# Exploring swaps in a minibinder for ATP synthase subunit s

Our target is mitochondrial ATP synthase subunit s from Rhabditida.

Target sequence: MFARCLSPRLTTTMPCCSQAIRGNATLPSINLYSFRRRIAEKLSNKYNEARVHEIGPDLACLEWLMECGSTSVRMSDGQTITRQREMREYIPHALAEKPSSDRPLQIGDISYEKQWPNAPYTWIVDVDASDSAIANEGFTYLRDVRRIEKLKLNFCDYFGDEGLKFLAQGRPAQTLTDLEIVLNPCITDGSVYWLLKLKALRRAHFYFLPYVAHRQGFIRQLKIALPRCNVTFPEVDTIGFGYEDAKKTKRK

Starting minibinder: MSPEEIKQAILRALLQRLVDLFRERDEVIKNAGKYSLEEYFRKLEEIHEELKRTYFQIMEVEAQ

Every structure and change in binding here is computed, and none is measured.

## V19W

We begin in the binder's first helix, where Val19 rests against the target's Phe208 and Phe241. The predicted verdict on V19W is improved binding.

The pose shifts, and tryptophan keeps those partners while reaching the target's Pro210, Ile239 and Gly240. Binder Leu51 also meets target Leu183. The broad ring plausibly covers more of this nonpolar surface, though the repositioning may matter too. This variant becomes the reference, our best design so far and the base for further swaps.

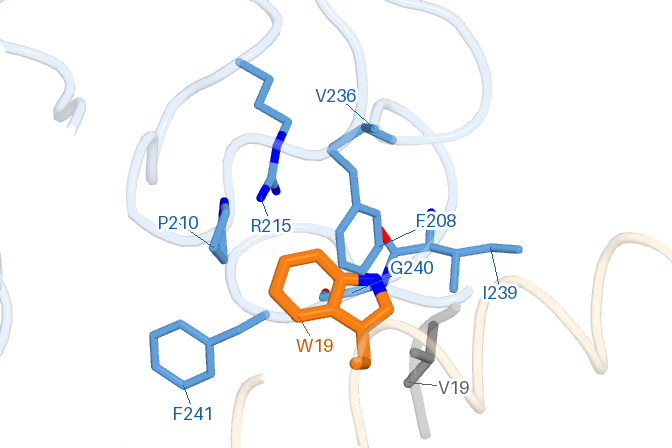
V19W, with the old side chain gray, the new one orange, and target residues including Phe208, Pro210 and Phe241 blue. Each close-up shows one of several predicted models, with close polar atoms joined by dashes; the description keeps to bonds found in a majority of the models.

## F22Y/M59Q/E62K

Binder Phe22 lies against the target's Pro185, Phe208 and Pro210. On the second helix, Met59 touches target Tyr207, and Glu62 has no steady partner. Consider F22Y/M59Q/E62K: relative to the reference, predicted affinity is raised.

Tyr22 keeps the old ring's contacts and adds target Leu183. Gln59 only grazes Tyr207, and Lys62 is unpaired. As the binder shifts, its Leu15 meets target Phe208, its Leu18 replaces Leu51 against Leu183, and its His48 hydrogen-bonds to target Asp157. Better seating of the first helix may explain the gain, but this variant cannot separate the swaps. All three go forward.

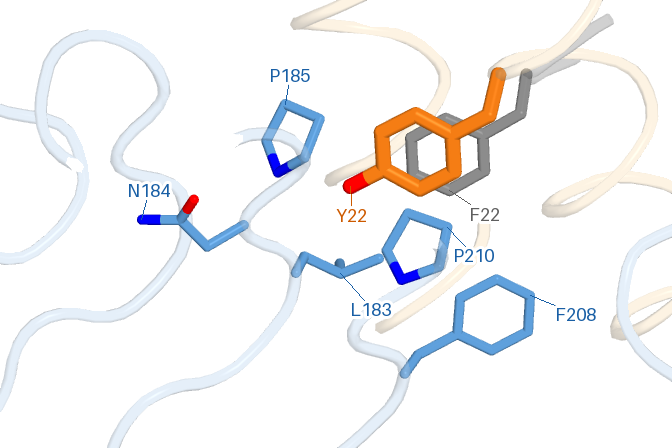
F22Y beside the target's Leu183, Pro185, Phe208 and Pro210.

## E27S

Binder Glu27, on the first helix, makes no lasting contact with the target. When introduced into this binder, E27S has essentially no effect on predicted binding.

Serine finds no partner either, which probably explains the tolerance, although the pose moves and binder Glu45 settles against target Ser34. We keep the reference.

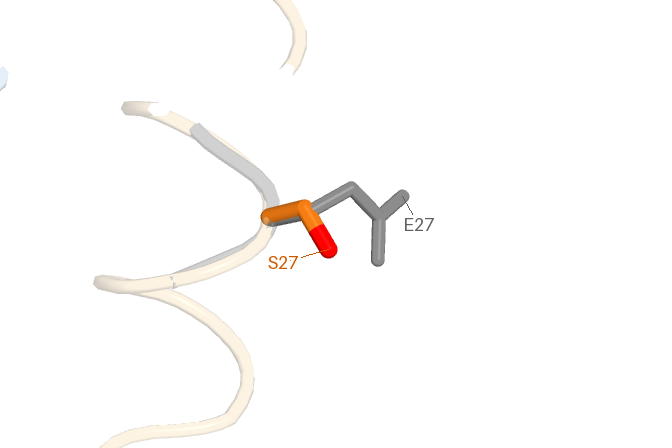
E27S, with the old binder overlaid on the new pose and no target residue close enough to draw.

## L15K/Y22N/R25N

Binder Leu15 touches target Phe208, Arg25 touches target Pro185, and Tyr22 spans both, along with the target's Leu183 and Pro210. The prediction classes L15K/Y22N/R25N as strongly affinity-reducing.

No reliable pose emerges, so we cannot read new contacts. Putting a charge and short amides against a nonpolar patch probably sacrifices packing, but we cannot single out a swap. The reference stands.

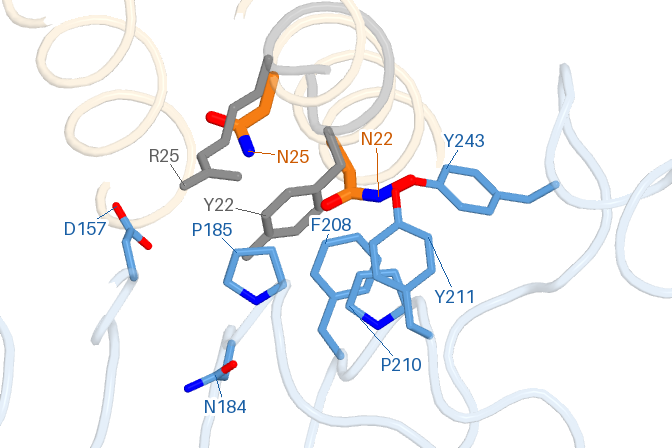
Y22N and R25N, with target residues including Asp157, Pro185, Phe208 and Pro210.

## L18F/E49R/K52R

Binder Leu18 sits against the target's Leu183 and Phe208. On the second helix, Glu49 lies near the similarly charged target Asp131, while Lys52 forms a salt bridge with that aspartate and leans on target Phe155. When L18F/E49R/K52R enters the reference, modelled binding is greatly weakened.

Arginines near an aspartate sound attractive, yet the binder can no longer be placed with confidence. The bulkier side chains may fit poorly at either site. None is kept.

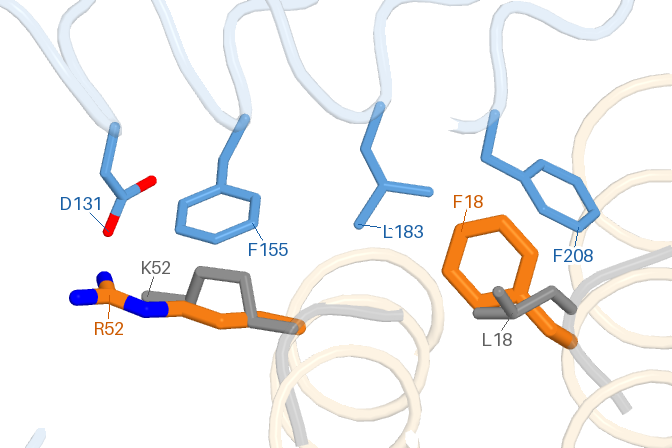
K52R and L18F overlaid on the earlier pose, with the target's Asp131, Phe155, Leu183 and Phe208.

## L11I/E27S

Neither Leu11 nor Glu27, both in the binder's first helix, steadily touches the target. So here's the deal with L11I/E27S: it is predicted to bind better.

Ile11 just brushes target Glu235, Ser27 remains free, and the pose shifts. Since E27S alone is neutral, the gain seems to need L11I, by itself or with the serine. The contacts do not explain it. Both swaps join the reference.

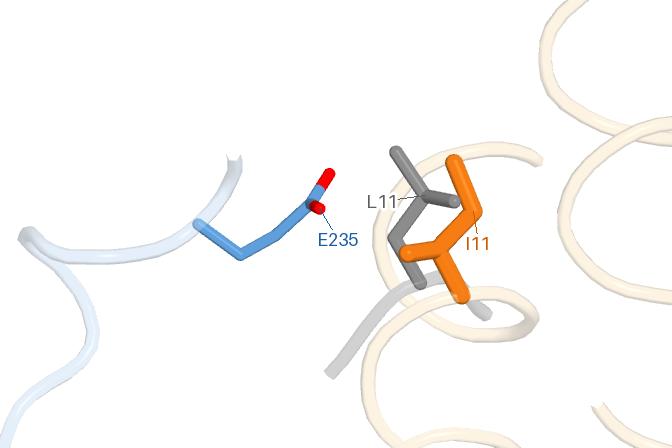
L11I near the target's Glu235.

## W19A/F56R

Binder Trp19 now covers the target's Phe208, Pro210, Phe241, Gly242 and Tyr243, while Phe56, on the second helix, touches target Phe155. The computed verdict on W19A/F56R is roughly unchanged binding.

That is surprising, since Ala19 only skims Phe208 and Phe241, and Arg56 has no steady partner. The shifted pose or the arginine might compensate, but the contacts do not show how. Tryptophan appears useful without being indispensable. The reference is unchanged.

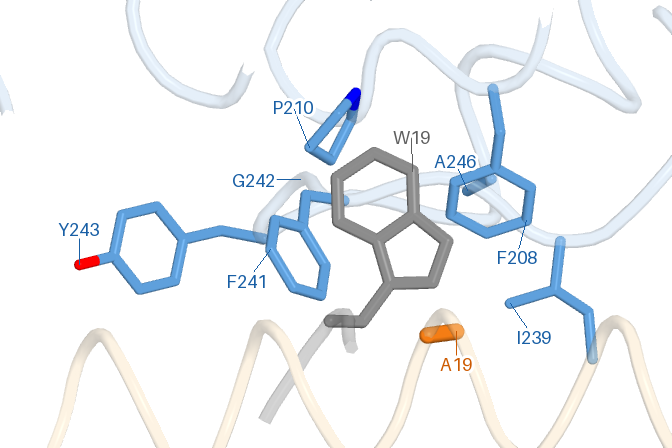
W19A among target residues including Phe208, Pro210, Phe241 and Tyr243.

## S2T

Ser2 sits in a loop at the binder's beginning, without a target partner. Consider S2T: expected affinity is neither raised nor lowered appreciably.

Threonine also stays out of contact despite a shift in pose, as seems reasonable for a conservative swap outside the interface. We retain serine.

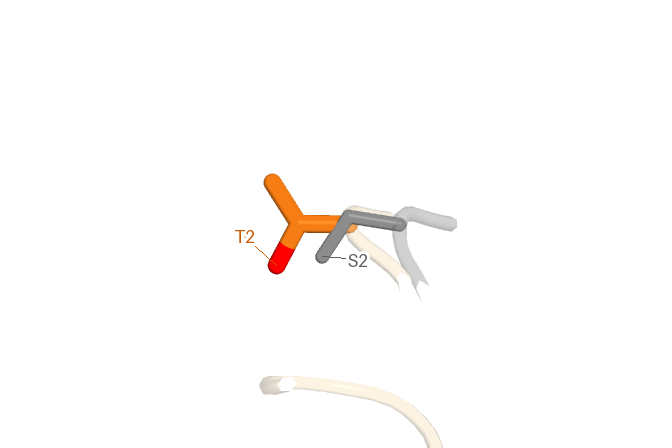
S2T, with the old binder superimposed on the new pose and no target residue near enough to show.

## R42V

Arg42, on the binder's second helix, has no stable hold on the target. When introduced into this binder, R42V makes little difference to predicted binding.

Val42 is equally unengaged, though binder Leu15 picks up target Thr238 as the pose moves. The charge here seems to contribute little. We stay with the reference.

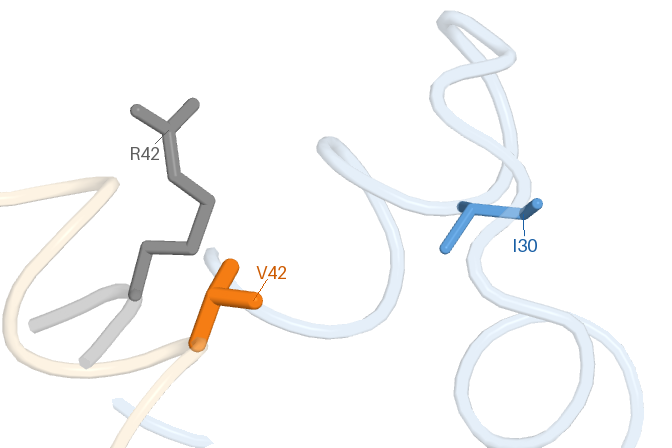
R42V near the target's Ile30.

## Y22R/R42F/Q59K

Binder Tyr22 rests on the target's Leu183, Pro185, Phe208 and Pro210. Arg42 is free, and Gln59 grazes target Tyr207. The predicted classification for Y22R/R42F/Q59K is sharply affinity-reducing.

There is no dependable pose to inspect. As in the variant containing Y22N, losing the ring from a nonpolar patch is a plausible cause, although other swaps accompany it both times. We discard these changes.

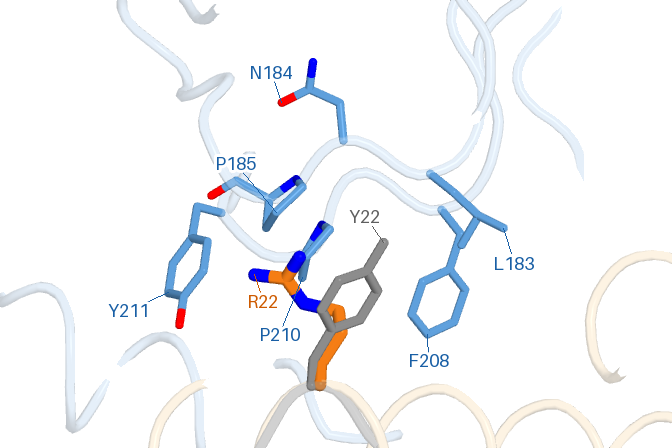
Y22R placed on the earlier pose, with target residues including Leu183, Pro185, Phe208 and Pro210.

## L18Y/W19L

Binder Leu18 touches the target's Leu183 and Phe208, and neighbouring Trp19 stretches from Phe208 to the target's Phe241 region. When L18Y/W19L is introduced into the reference, computed binding is severely weakened.

In the shifted pose, Tyr18 retains only Phe208 and Leu19 only Phe241, while binder Tyr22 loses Phe208. Since alanine at position 19 is tolerated alongside F56R, the larger ring at 18 is a reasonable suspect, though it is not isolated. Neither swap stays.

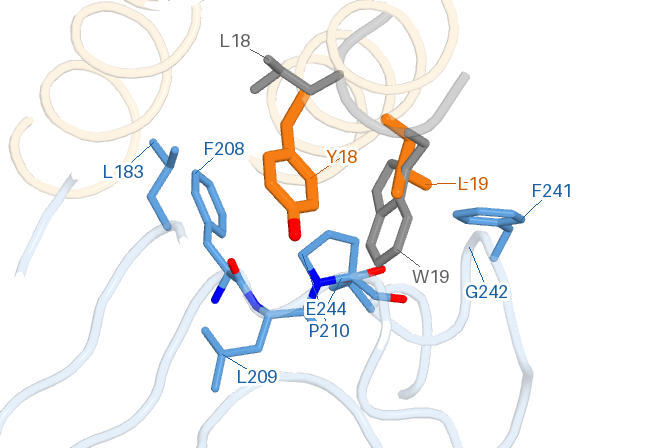
W19L and L18Y, with target residues including Leu183, Phe208 and Phe241.

## L18F/K62Q

Again we have binder Leu18 on the target's Leu183 and Phe208. Binder Lys62, in the current reference, forms a salt bridge with target Glu235. Here's the deal with L18F/K62Q: it is expected to bind far worse.

Gln62 loses the bridge. Phe18 keeps leucine's partners, but binder Trp19 and Tyr22 both come away from Phe208. New contacts, binder Leu15 with target Val236 and binder Leu51 with Leu183, apparently cannot compensate. Crowding and the lost charge pair may both contribute. The reference holds.

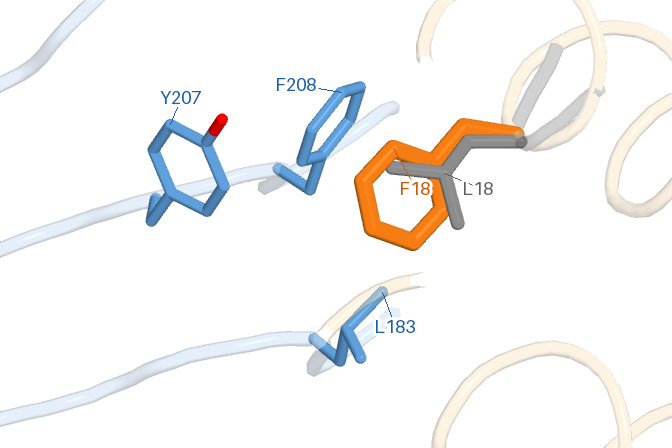
L18F, with the old binder overlaid on the new pose beside the target's Leu183, Tyr207 and Phe208.

## L18F/E38D

Now the same swap at Leu18 is paired with one at Glu38, on the binder's second helix, which touches and hydrogen-bonds to target Asn31. The predicted verdict on L18F/E38D is greatly reduced binding.

The pose shifts, but both positions keep their partners, so contacts alone do not explain the loss. Still, every variant with an aromatic residue at 18 fares much worse, suggesting that leucine's shape fits better. We adopt neither swap.

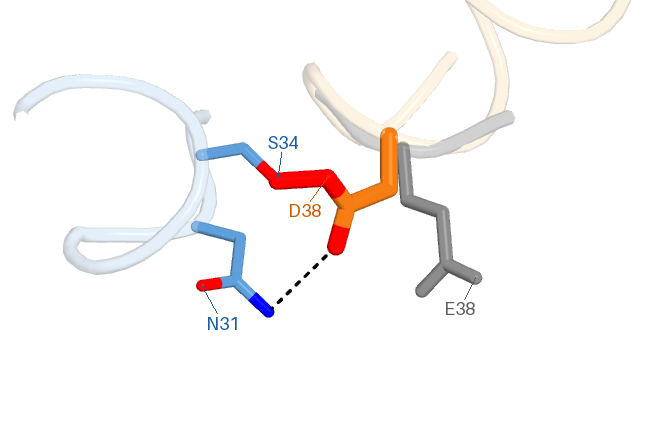
E38D, with the old binder superimposed on the new pose near the target's Asn31 and Ser34.

## R12V/R25I/K62R

Binder Arg12 has no steady contact in the reference, Arg25 lies against target Pro185, and Lys62 pairs with target Glu235. Consider R12V/R25I/K62R: modelled affinity is lowered substantially.

Val12 is unengaged, Arg62 preserves the salt bridge, and Ile25 loses Pro185. The shifted binder also brings its Leu37 against target Tyr33. Isoleucine may lack the reach needed at 25, though the other swaps could share responsibility. We keep the reference.

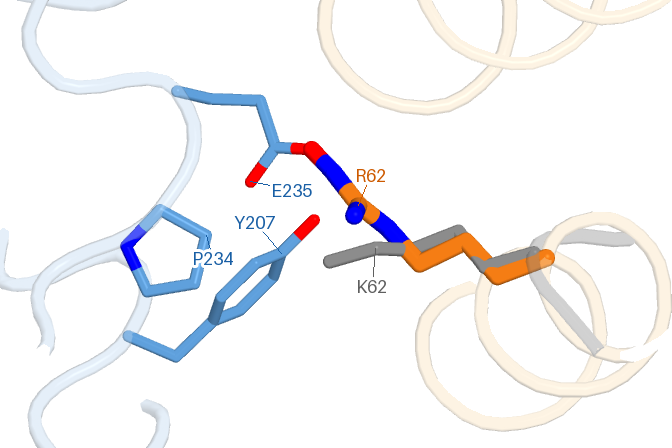
K62R, with the old binder laid over the new pose beside the target's Tyr207, Pro234 and Glu235.

## Y22F

This swap removes only the hydroxyl of binder Tyr22, the residue lying across the target's Leu183, Pro185, Phe208 and Pro210. When introduced into this binder, Y22F impairs predicted binding.

Phe22 loses Leu183, as does binder Leu18, while binder Leu51 returns to it. Binder Leu15 leaves Phe208. This reverses much of the rearrangement seen with F22Y/M59Q/E62K, and now the tyrosine's contribution is isolated. Tyr22 shows no hydrogen bond to the target, so its hydroxyl may act through the seating of the helix. Tyrosine stays.

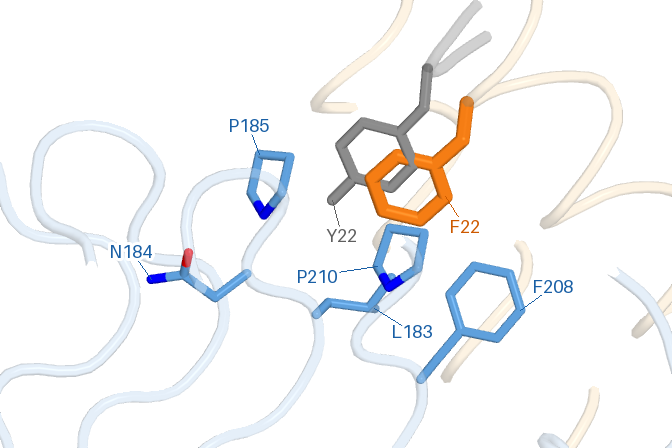
Y22F beside the target's Leu183, Asn184, Pro185, Phe208 and Pro210.

## L11I/V19W/F22Y/E27S/M59Q/E62K

Together these swaps give our best design, with a confidently modelled interface and far better predicted binding than the start.

Final sequence: MSPEEIKQAIIRALLQRLWDLYRERDSVIKNAGKYSLEEYFRKLEEIHEELKRTYFQIQEVKAQ

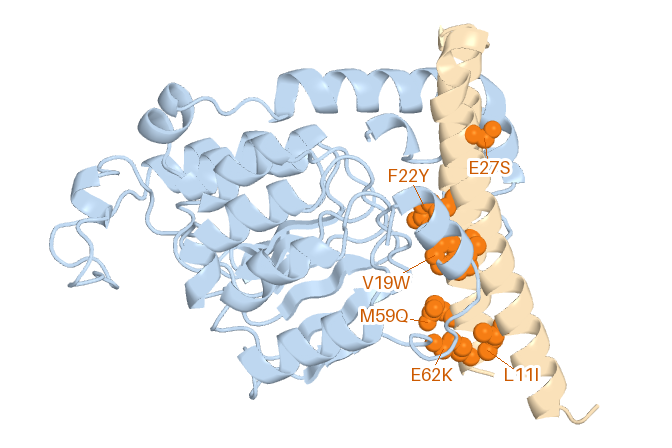
The final complex, with the target pale blue, the binder pale orange, and side chains changed from the start as orange spheres.

So what does this target want? The predictions favor a helix covering its nonpolar patch of Leu183, Pro185, Phe208 and Pro210, using binder Leu15, Leu18, Tyr22 and the long Arg25. The evidence is cleanest for tyrosine over phenylalanine at 22 and tryptophan over valine at 19, although W19A/F56R is tolerated. Isoleucine at 11 also appears helpful.

On the binder's second helix, His48, Lys52, Tyr55 and Phe56 gather around target Phe155, with His48 and Lys52 offering polar partners to target Asp131. Elsewhere, binder Arg23 and Lys62 pair with the target's Asp245 and Glu235, and binder Asp26 and Glu38 hydrogen-bond to its Tyr211 and Asn31. None of these modelled contacts is tested alone.

Positions 2, 27 and 42 accept the single swaps tried. The predictions argue against aromatic rings at 18, non-aromatic polar residues at 22 and shorter side chains at 25, bearing in mind that each of those warnings comes from combined swaps.